User: The target is the HTH-type transcriptional activator Btr from Methylobacterium: MLERGGGGGALTSSQRVSVAPAHVRRAEEYIRAHLDSVLSLPHLAEKAGSSMRSLQEGFRQFRDSTISDFILAQRLDRWRALILASDPEAKVGDLALSVGLGHLGRAAAAYRDRFGEAPSQTLRQRRR

The starting binder is a nanobody, numbered sequentially along its chain: EVQLVESGGGLVQAGGSLRLSCVASGINIQTSLLAWYRQPPGNERDWVATITGRIKLYADSVKGRFTVSRDNAKNTLYLQMNSLEPEDTATYYCWDYDNKIWGQGTLVTVSS

Computed backbone of the complex, before any changes:
Amino acid sequence: MLERGGGGGALTSSQRVSVAPAHVRRAEEYIRAHLDSVLSLPHLAEKAGSSMRSLQEGFRQFRDSTISDFILAQRLDRWRALILASDPEAKVGDLALSVGLGHLGRAAAAYRDRFGEAPSQTLRQRRR
Amino acid sequence: EVQLVESGGGLVQAGGSLRLSCVASGINIQTSLLAWYRQPPGNERDWVATITGRIKLYADSVKGRFTVSRDNAKNTLYLQMNSLEPEDTATYYCWDYDNKIWGQGTLVTVSS
């Protein structure tokens, strides 16, 4: 069975992509680089070189997502990565704050919805 | 192919400074989660610092003394180490989260 991981080795046609317009891709890159910041739609549109409407339509059409939901997903993914790859003694809530997740109860619920476990459970599995 | 190559280690007196480099190939460090770890002689590998996007996190033992940064044009991760103490003696490794790849390490020795 041929398994393809992200980023490693030579890329082949198995890298599945929904090709998005440049302004959507620019916004995604900016979002990923600035998760710790307030990410407003007007500012994202400016950084993407696009109108706010065009950017919103682009995310809906090419990512089946609102920009807000995309930002949340990116923050949750980064939160999980930090739990797995930084201070093994960290408090998971402090790591959430570092990626811009300010309402910890809502963040934990969203994390469980996305990953099927609580952030504290992820940390405990790493320690084992 | 993903590779990480550390350099910049050496012998330094306590109180001194040293800058470590980790040259990456096969990944884009601007969007990666990268970390520095260190392994003191005869001990386990300990987490030192993590950088991802603009987020920088540090172990309590190095906060205020060490700074992680990167140069996207050179695809290089840095660890600036100031006010070095003998307890900082270790082999320092960079690590890429997405590919689970370690560099080969660079030795830092801090003499009293």
């Amino acid at each position: 069975m041929l398994e393809r991981g992200g980023g490693g080795g030579a890329l082949t046609s198995s890298q599945r992509v929904s090709v998005a317009p440049a302004h959507v891709r620019r916004a995604e890159e900016y979002i990923r680089a600035h998760l710790d910041s307030v990410l407003s739609l007007p500012h994202l549109a400016e950084k993407a070189g696009s109108s706010m409407r065009s950017l919103q339509e682009g995310f809906r059409q090419f990512r089946d997502s609102t920009i807000s939901d995309f930002i949340l997903a990116q923050r949750l993914d980064r939160w999980r990565a930090l739990i797995l790859a930084s201070d093994p003694e960290a408090k998971v809530g402090d790591l959430a704050l570092s990626v811009g997740l300010g309402h910890l109860g809502r963040a934990a619920a969203a994390y469980r919805d996305r990953f099927g476990e609580a952030p504290s459970q992820t940390l405990r599995q790493r320690r084992r | 192919e993903v590779q990480l190559v550390e350099s910049g280690g050496g012998l330094v007196q306590a109180g001194g400074s040293l800058r470590l480099s980790c040259v990456a190939s096969g990944i884009n460090i601007q969007t990666s989660l990268l970390a520095w770890y260190r392994q003191p002689p005869g001990n386990e590998r300990d987490w030192v610092a993590t950088i991802t996007g603009r987020i920088k996190l540090y172990a309590d033992s190095v906060k205020g003394r060490f700074t992680v940064s990167r140069d996207n044009a050179k695809n290089t991760l840095y660890l600036q180490m100031n006010s070095l103490e003998p307890e900082d003696t270790a082999t320092y490794y960079c690590w890429d989260y997405d590919n689970k790849i370690w560099g080969q390490g660079t030795l830092v020795t801090v003499s009293s």

Reply: Every structure and binding effect discussed here is a computational prediction, not a measurement.

User: The binder's Thr31, in CDR1, has no consistent contact with the target. With isoleucine in place of Thr31, is the variant predicted to bind more strongly or more weakly?

Reply: More strongly. Ile31 rests against the target's Arg32, and its backbone hydrogen-bonds to the target's Arg78. The larger, nonpolar side chain probably suits the hydrocarbon stretch of Arg32 and steadies the loop. This variant becomes the parent sequence.

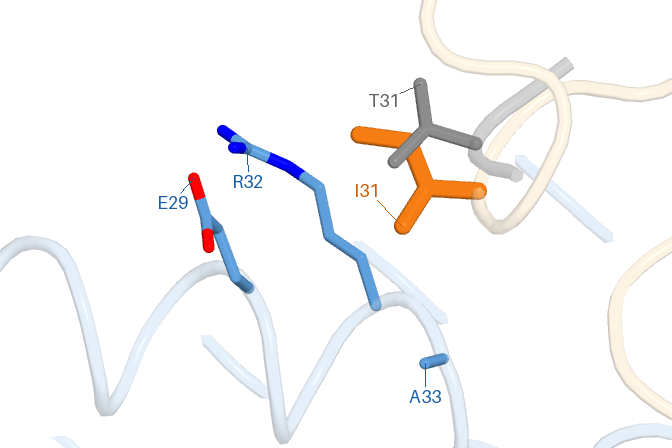
Isoleucine (orange) in place of Thr31 (gray), with the target's Glu29, Arg32 and Ala33 in blue. Throughout, dashed lines are the polar contacts of just the one model drawn; the description keeps to bonds found in a majority of the models.

User: Ile55, in CDR2, lies against the target's Ser98 and Val99. Is valine in place of Ile55 neutral for predicted binding?

Reply: No, it's highly detrimental. The variant has no reliable bound arrangement. Valine is only one carbon smaller, which suggests that this patch needs isoleucine's full reach.

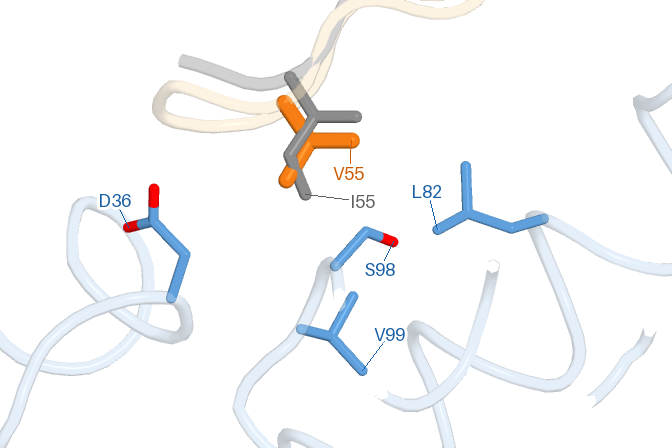
Valine in place of Ile55, with the target's Asp36, Leu82, Ser98 and Val99.

User: Tyr97, in CDR3, contacts the target's Ala81 and Leu84. Would histidine in place of Tyr97 leave binding unaffected?

Reply: No, predicted binding drops sharply. His97 keeps Ala81 but loses Leu84, and the binder's Trp95 loses the target's Ala85. The smaller, more polar ring probably covers this nonpolar helix face poorly.

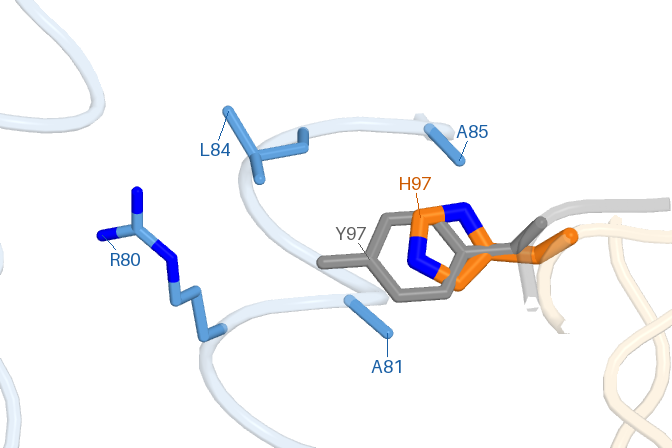
Histidine in place of Tyr97, with the target's Arg80, Ala81, Leu84 and Ala85.

User: Arg54, in CDR2, leans on the target's His34, forms a salt bridge with Asp36 and hydrogen-bonds to Ser37. Say we put aspartate in place of Arg54. Gain, loss or no real change?

Reply: A large predicted loss, with no dependable placement on the target. Aspartate cannot keep the salt bridge, and its negative charge would likely repel Asp36.

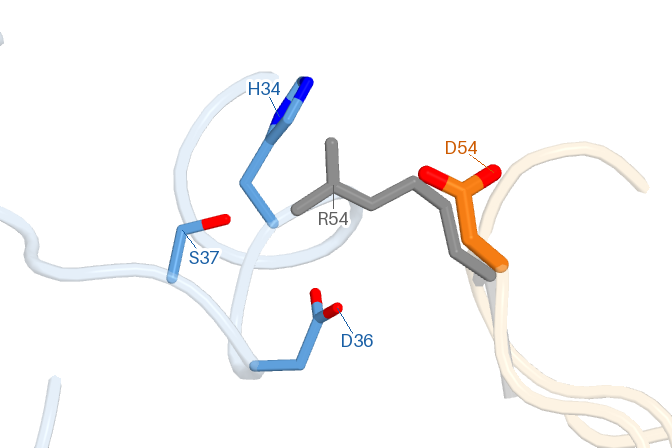
Aspartate in place of Arg54, overlaid on the parent's pose, with the target's His34, Asp36 and Ser37.

User: How would valine in place of Tyr97, the residue covering the target's Ala81 and Leu84, change the interaction?

Reply: It is expected to weaken it greatly. Val97 contacts the target's Ala85 instead of those residues. Being nonpolar seems insufficient here, as valine is probably too short to span the surface tyrosine covers.

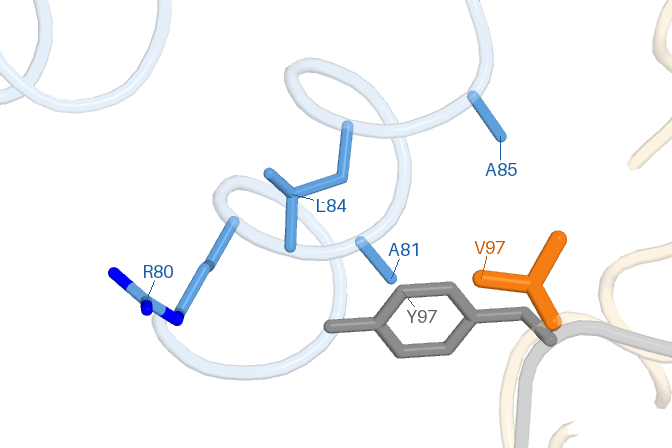
Valine in place of Tyr97, with the target's Arg80, Ala81, Leu84 and Ala85.

User: At that same contact with Ala81 and Leu84, is leucine in place of Tyr97 a downgrade from the parent sequence?

Reply: Yes, a severe predicted downgrade, and no trustworthy complex emerges. Leucine is longer than valine, but its branched tip apparently cannot stand in for tyrosine's long, flat side chain.

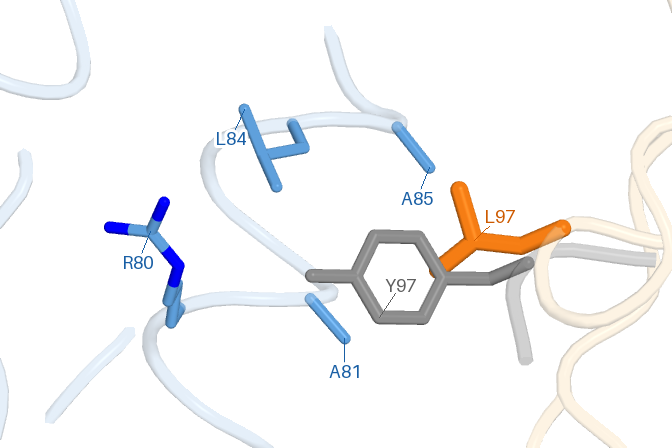
Leucine in place of Tyr97, with the target's Arg80, Ala81, Leu84 and Ala85.

User: Tyr58, in CDR2, makes no lasting target contact. Does leucine in place of Tyr58 give a stronger or weaker binder?

Reply: Neither, it's predicted to be about on par with the parent sequence. Leu58 doesn't engage the target either, which probably explains the tolerance. The parent keeps Tyr58.

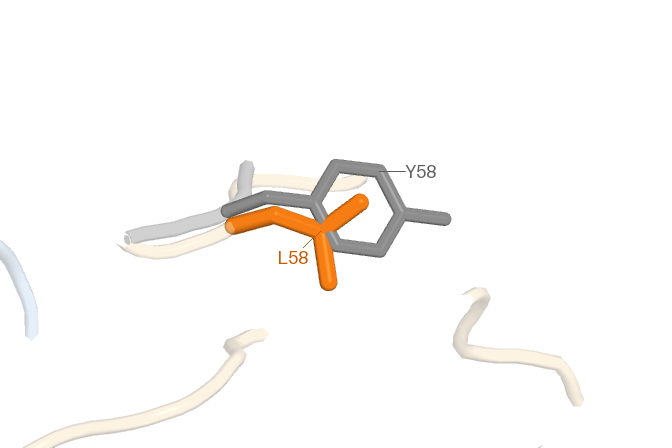
Leucine in place of Tyr58, with no target residue near enough to show.

User: Thr50, in CDR2, hydrogen-bonds to the backbone of the target's Ala85, while Tyr97 meets its Ala81 and Leu84. Is isoleucine in place of both Thr50 and Tyr97 a neutral change?

Reply: No, it's predicted to be very detrimental, leaving the binder's position uncertain. Isoleucine lacks both threonine's hydrogen-bonding hydroxyl and tyrosine's reach. The other Tyr97 variants suggest that mutation could suffice, so the effect of Ile50 remains unknown.

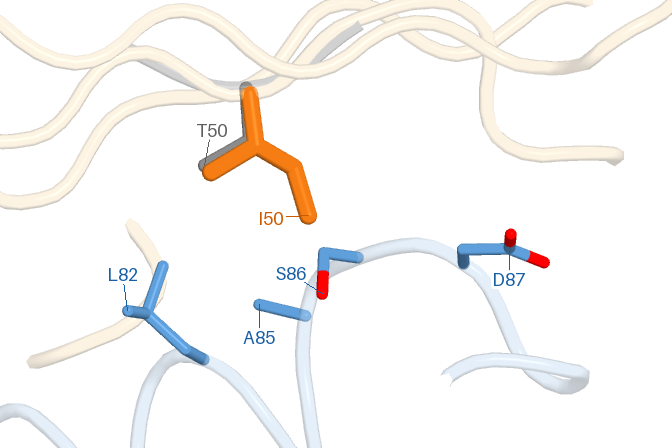
Isoleucine in place of Thr50, overlaid on the parent's pose, with the target's Leu82, Ala85, Ser86 and Asp87.

User: Is it true that leucine in place of Arg54, the partner of the target's His34, Asp36 and Ser37, would leave binding unaffected?

Reply: No, computed binding falls steeply, with no well-defined complex. Leucine brings no repelling charge, so losing arginine's reach, salt bridge and hydrogen bond appears costly in itself.

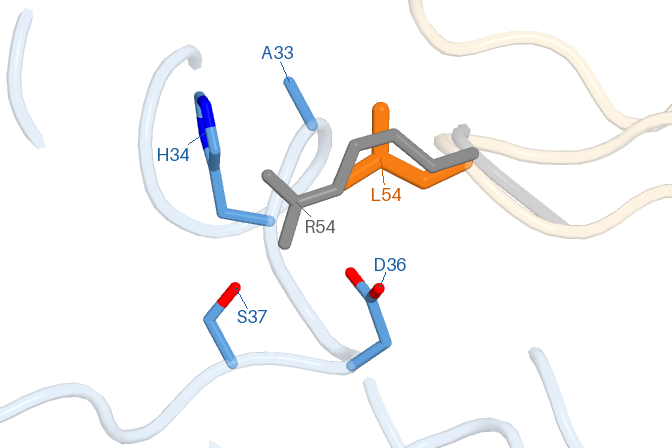
Leucine in place of Arg54, overlaid on the parent's pose, with the target's Ala33, His34, Asp36 and Ser37.

User: Leu57, in CDR2, only grazes the target's Leu82, Ser86 and Leu95. With alanine in place of Leu57, is there a gain, a loss or no real change?

Reply: A large loss in modelled binding. Ala57 makes no consistent target contact. Leucine may fill space that alanine leaves empty, though such light contacts don't fully explain the size of the drop.

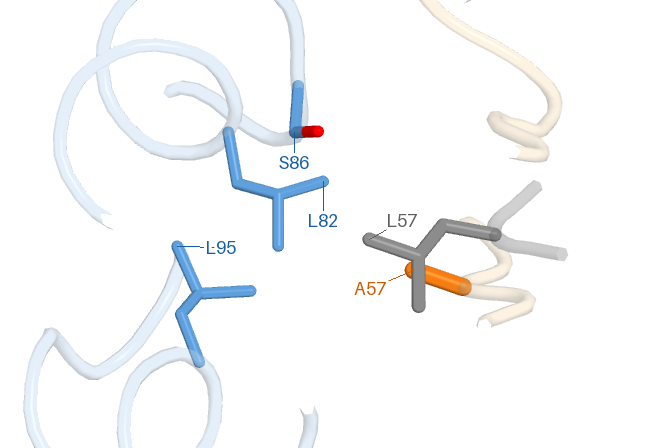
Alanine in place of Leu57, with the target's Leu82, Ser86 and Leu95.

User: Ile31 engages the target's Arg32 and Arg78, and Gly53, in CDR2, skims its Ala33 and Arg78. How would arginine in place of Ile31, plus aspartate in place of Gly53, change the interaction?

Reply: They are predicted to weaken it greatly, and no convincing bound structure results. Arg31 would put positive charge beside the target's Arg32, while Asp53 may crowd a tight spot. Either or both could be responsible.

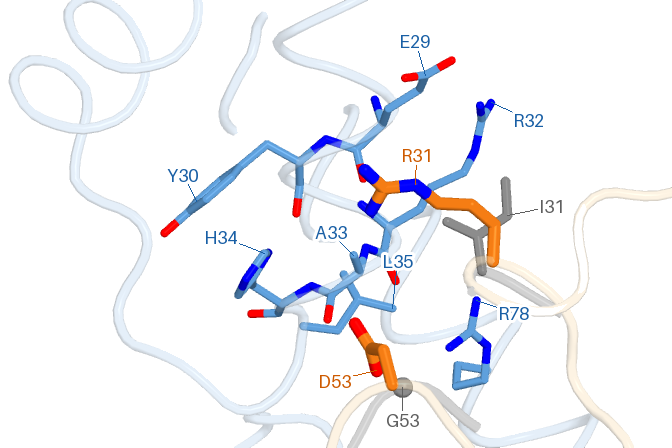
Arginine in place of Ile31 and aspartate in place of Gly53, overlaid on the parent's pose, with the target's Arg32, Ala33, Arg78 and nearby residues.

User: Should tyrosine in place of Ile31, again beside the target's Arg32 and Arg78, be considered a downgrade?

Reply: Yes, a major predicted downgrade, with no reliable fit to the target. The ring is probably too bulky for a site that accommodates isoleucine.

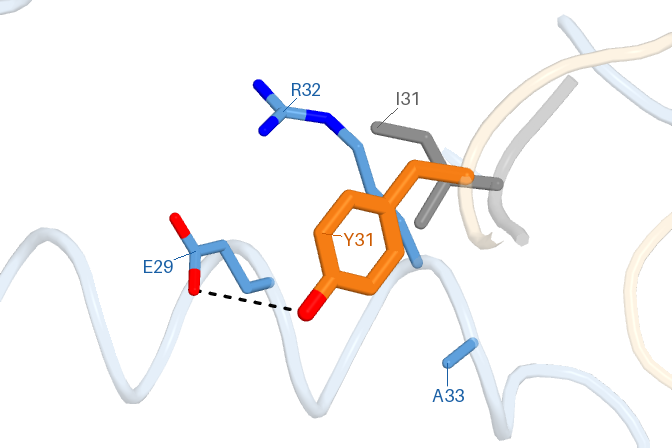
Tyrosine in place of Ile31, with the target's Glu29, Arg32 and Ala33.

User: Gln30, in CDR1, just brushes the target's Ala33. Is the variant with leucine in place of Gln30 stronger or weaker than the parent sequence?

Reply: Stronger, by prediction. Leu30 settles against the target's Glu29 and Ala33, and the binder's Asn28 gains a hydrogen bond to Glu29. A nonpolar side chain likely suits alanine's methyl group and glutamate's carbon stem. Leu30 joins Ile31 in the parent sequence.

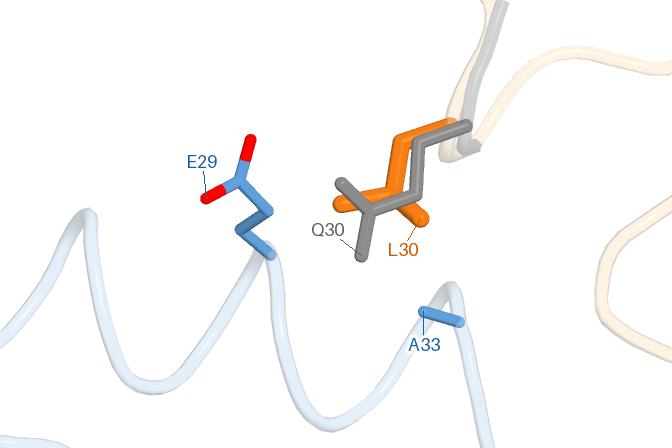
Leucine in place of Gln30, with the target's Glu29 and Ala33.

User: Given those contacts with Glu29 and Ala33, is valine in place of Leu30 neutral for binding?

Reply: Yes, it's predicted to be about neutral. Val30 only grazes Ala33, so nonpolar character may matter more here than close packing. The parent sequence keeps Leu30.

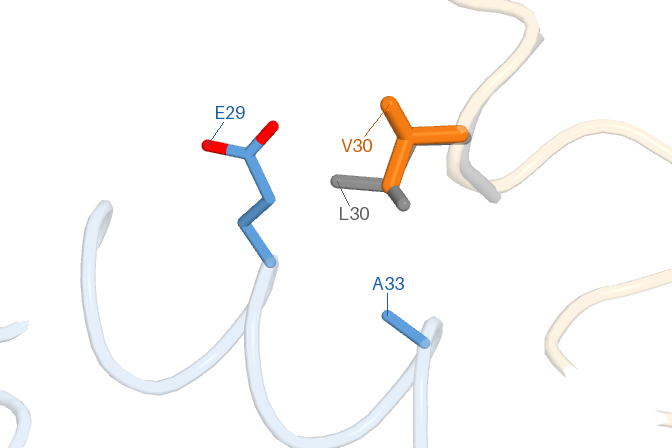
Valine in place of Leu30, with the target's Glu29 and Ala33.

User: The binder's Ser32, in CDR1, has no regular target contact, and Leu57 lightly meets the target's Leu82, Ser86 and Leu95. Would alanine in place of Ser32, with histidine in place of Leu57, leave binding unaffected?

Reply: No, predicted binding rises. His57 nestles against the target's Leu82 and Leu95 and hydrogen-bonds to its Ser98, while Ala32 stays unengaged. Relative to the parent, Ile31 also picks up the target's Ala33, and Ile55 its Asp36. Histidine's ability to both pack and hydrogen-bond is a plausible cause, but Ala32 could help shape CDR1, and neither mutation appears alone. Both enter the parent sequence.

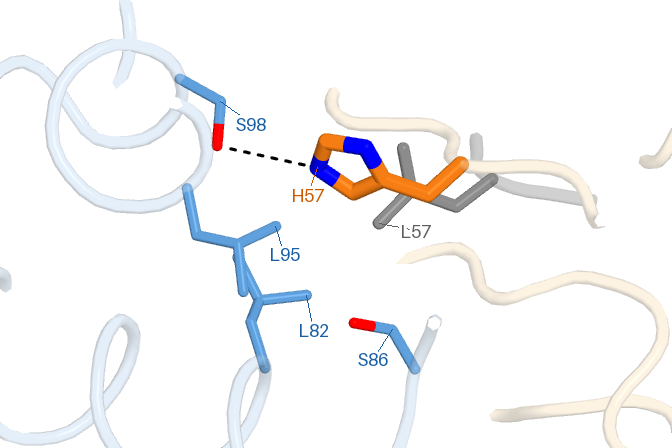
Histidine in place of Leu57, with the target's Leu82, Ser86, Leu95 and Ser98.

User: Say we put phenylalanine in place of Tyr97, which still sits against the target's Ala81 and Leu84. Gain, loss or no real change?

Reply: A large computed loss. Phe97 contacts the target's Ala85 instead. The binder's Thr50 trades the target's Ser86 for Leu82, and Arg54 no longer lies snugly against His34 and Asp36. Only a hydroxyl is removed, so that group may help seat the whole binder, although no hydrogen bond from it to the target is evident.

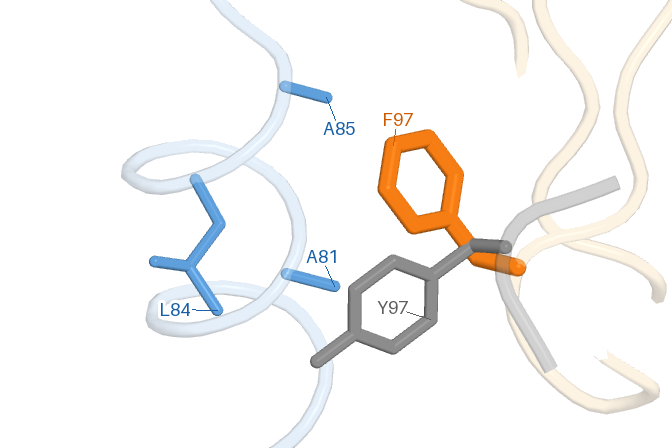
Phenylalanine in place of Tyr97, with the target's Ala81, Leu84 and Ala85.

User: Gly53 skims the target's Ala33 and Arg78, and Trp95, in CDR3, covers its Ala85. How would proline in place of Gly53, with serine in place of Trp95, change the interaction?

Reply: They are expected to weaken it severely, and the binding geometry is unresolved. Proline may distort CDR2, and serine gives up a broad nonpolar surface, but their effects can't be separated.

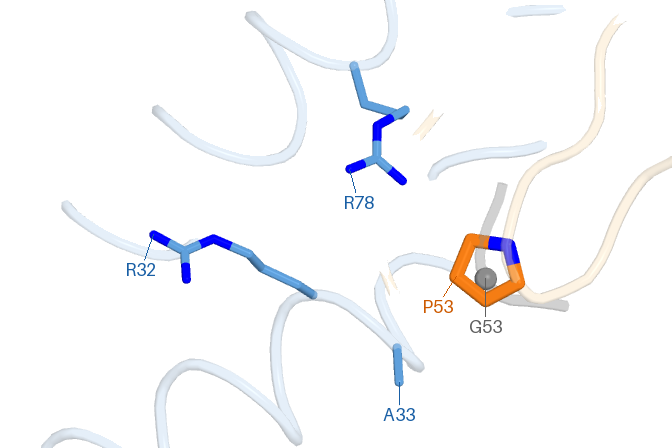
Proline in place of Gly53, with the target's Arg32, Ala33 and Arg78.

User: Leu30 rests on the target's Glu29 and Ala33, and Gly53 lies just within reach of its Ala33 and Arg78. Is methionine in place of Leu30, with serine in place of Gly53, a downgrade?

Reply: Yes, a steep predicted downgrade, without a dependable complex. Position 30 tolerates valine, whereas every variant replacing Gly53 fares badly, hinting that glycine's small size or backbone freedom matters. Each of those variants carries another mutation, however, so this is uncertain.

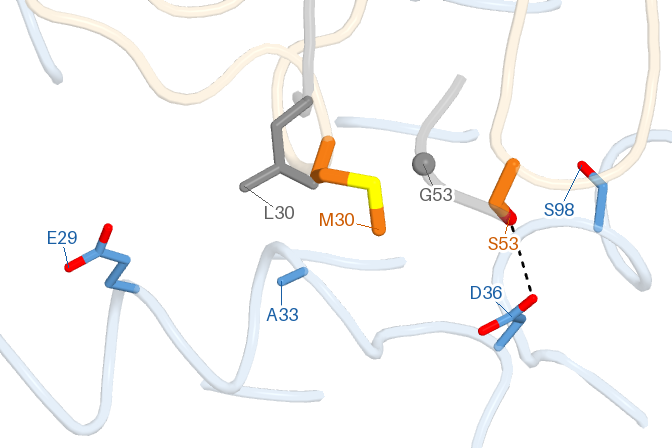
Methionine in place of Leu30 and serine in place of Gly53, with the target's Glu29, Ala33, Asp36 and Ser98.

User: Which design comes out best overall?

Reply: The one carrying Leu30, Ile31, Ala32 and His57, which has a confidently modelled interface and is predicted to bind far better than the starting design: EVQLVESGGGLVQAGGSLRLSCVASGINILIALLAWYRQPPGNERDWVATITGRIKHYADSVKGRFTVSRDNAKNTLYLQMNSLEPEDTATYYCWDYDNKIWGQGTLVTVSS

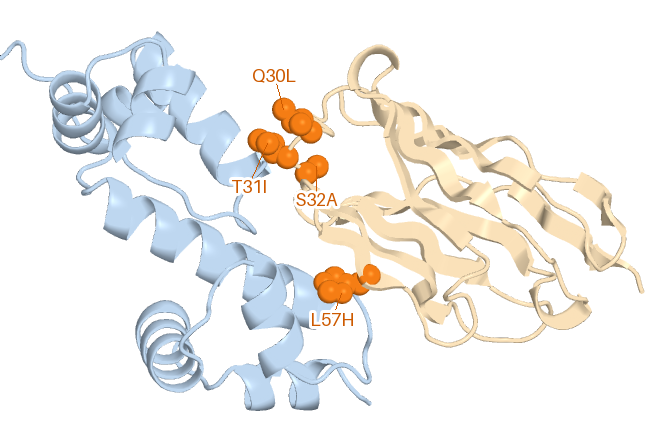
The final complex, with the target pale blue, the binder pale orange and the side chains that differ from the start as orange spheres.

User: What does this target want from a binder?

Reply: In CDR1, the predictions favor medium-sized nonpolar side chains against the target's Glu29, Arg32 and Ala33: leucine or valine at binder position 30, and isoleucine rather than bulky tyrosine at 31. The binder's Asn28 adds a hydrogen bond.

In CDR2, they favor arginine at 54 for the target's Asp36 and Ser37, isoleucine at 55 for its Ser98 and Val99, and a side chain at 57 that reaches its Leu82 and Leu95. Histidine does best there, in combination with Ala32. The binder's Thr50 and Thr52 supply hydrogen bonds to the target's Ala85 and Arg78, respectively.

The target's stretch from Ala81 to Pro88 is covered by the binder's Leu33, framework Trp47, Trp95 and Tyr97. Position 97 appears to need tyrosine specifically, whereas position 58, away from the interface, accepts leucine.

The predictions argue against removing the positive charge at 54, shortening 55 or 57, and replacing Tyr97 even with phenylalanine. More tentatively, since the evidence comes from paired mutations, they also favor leaving Thr50, Gly53 and Trp95 alone.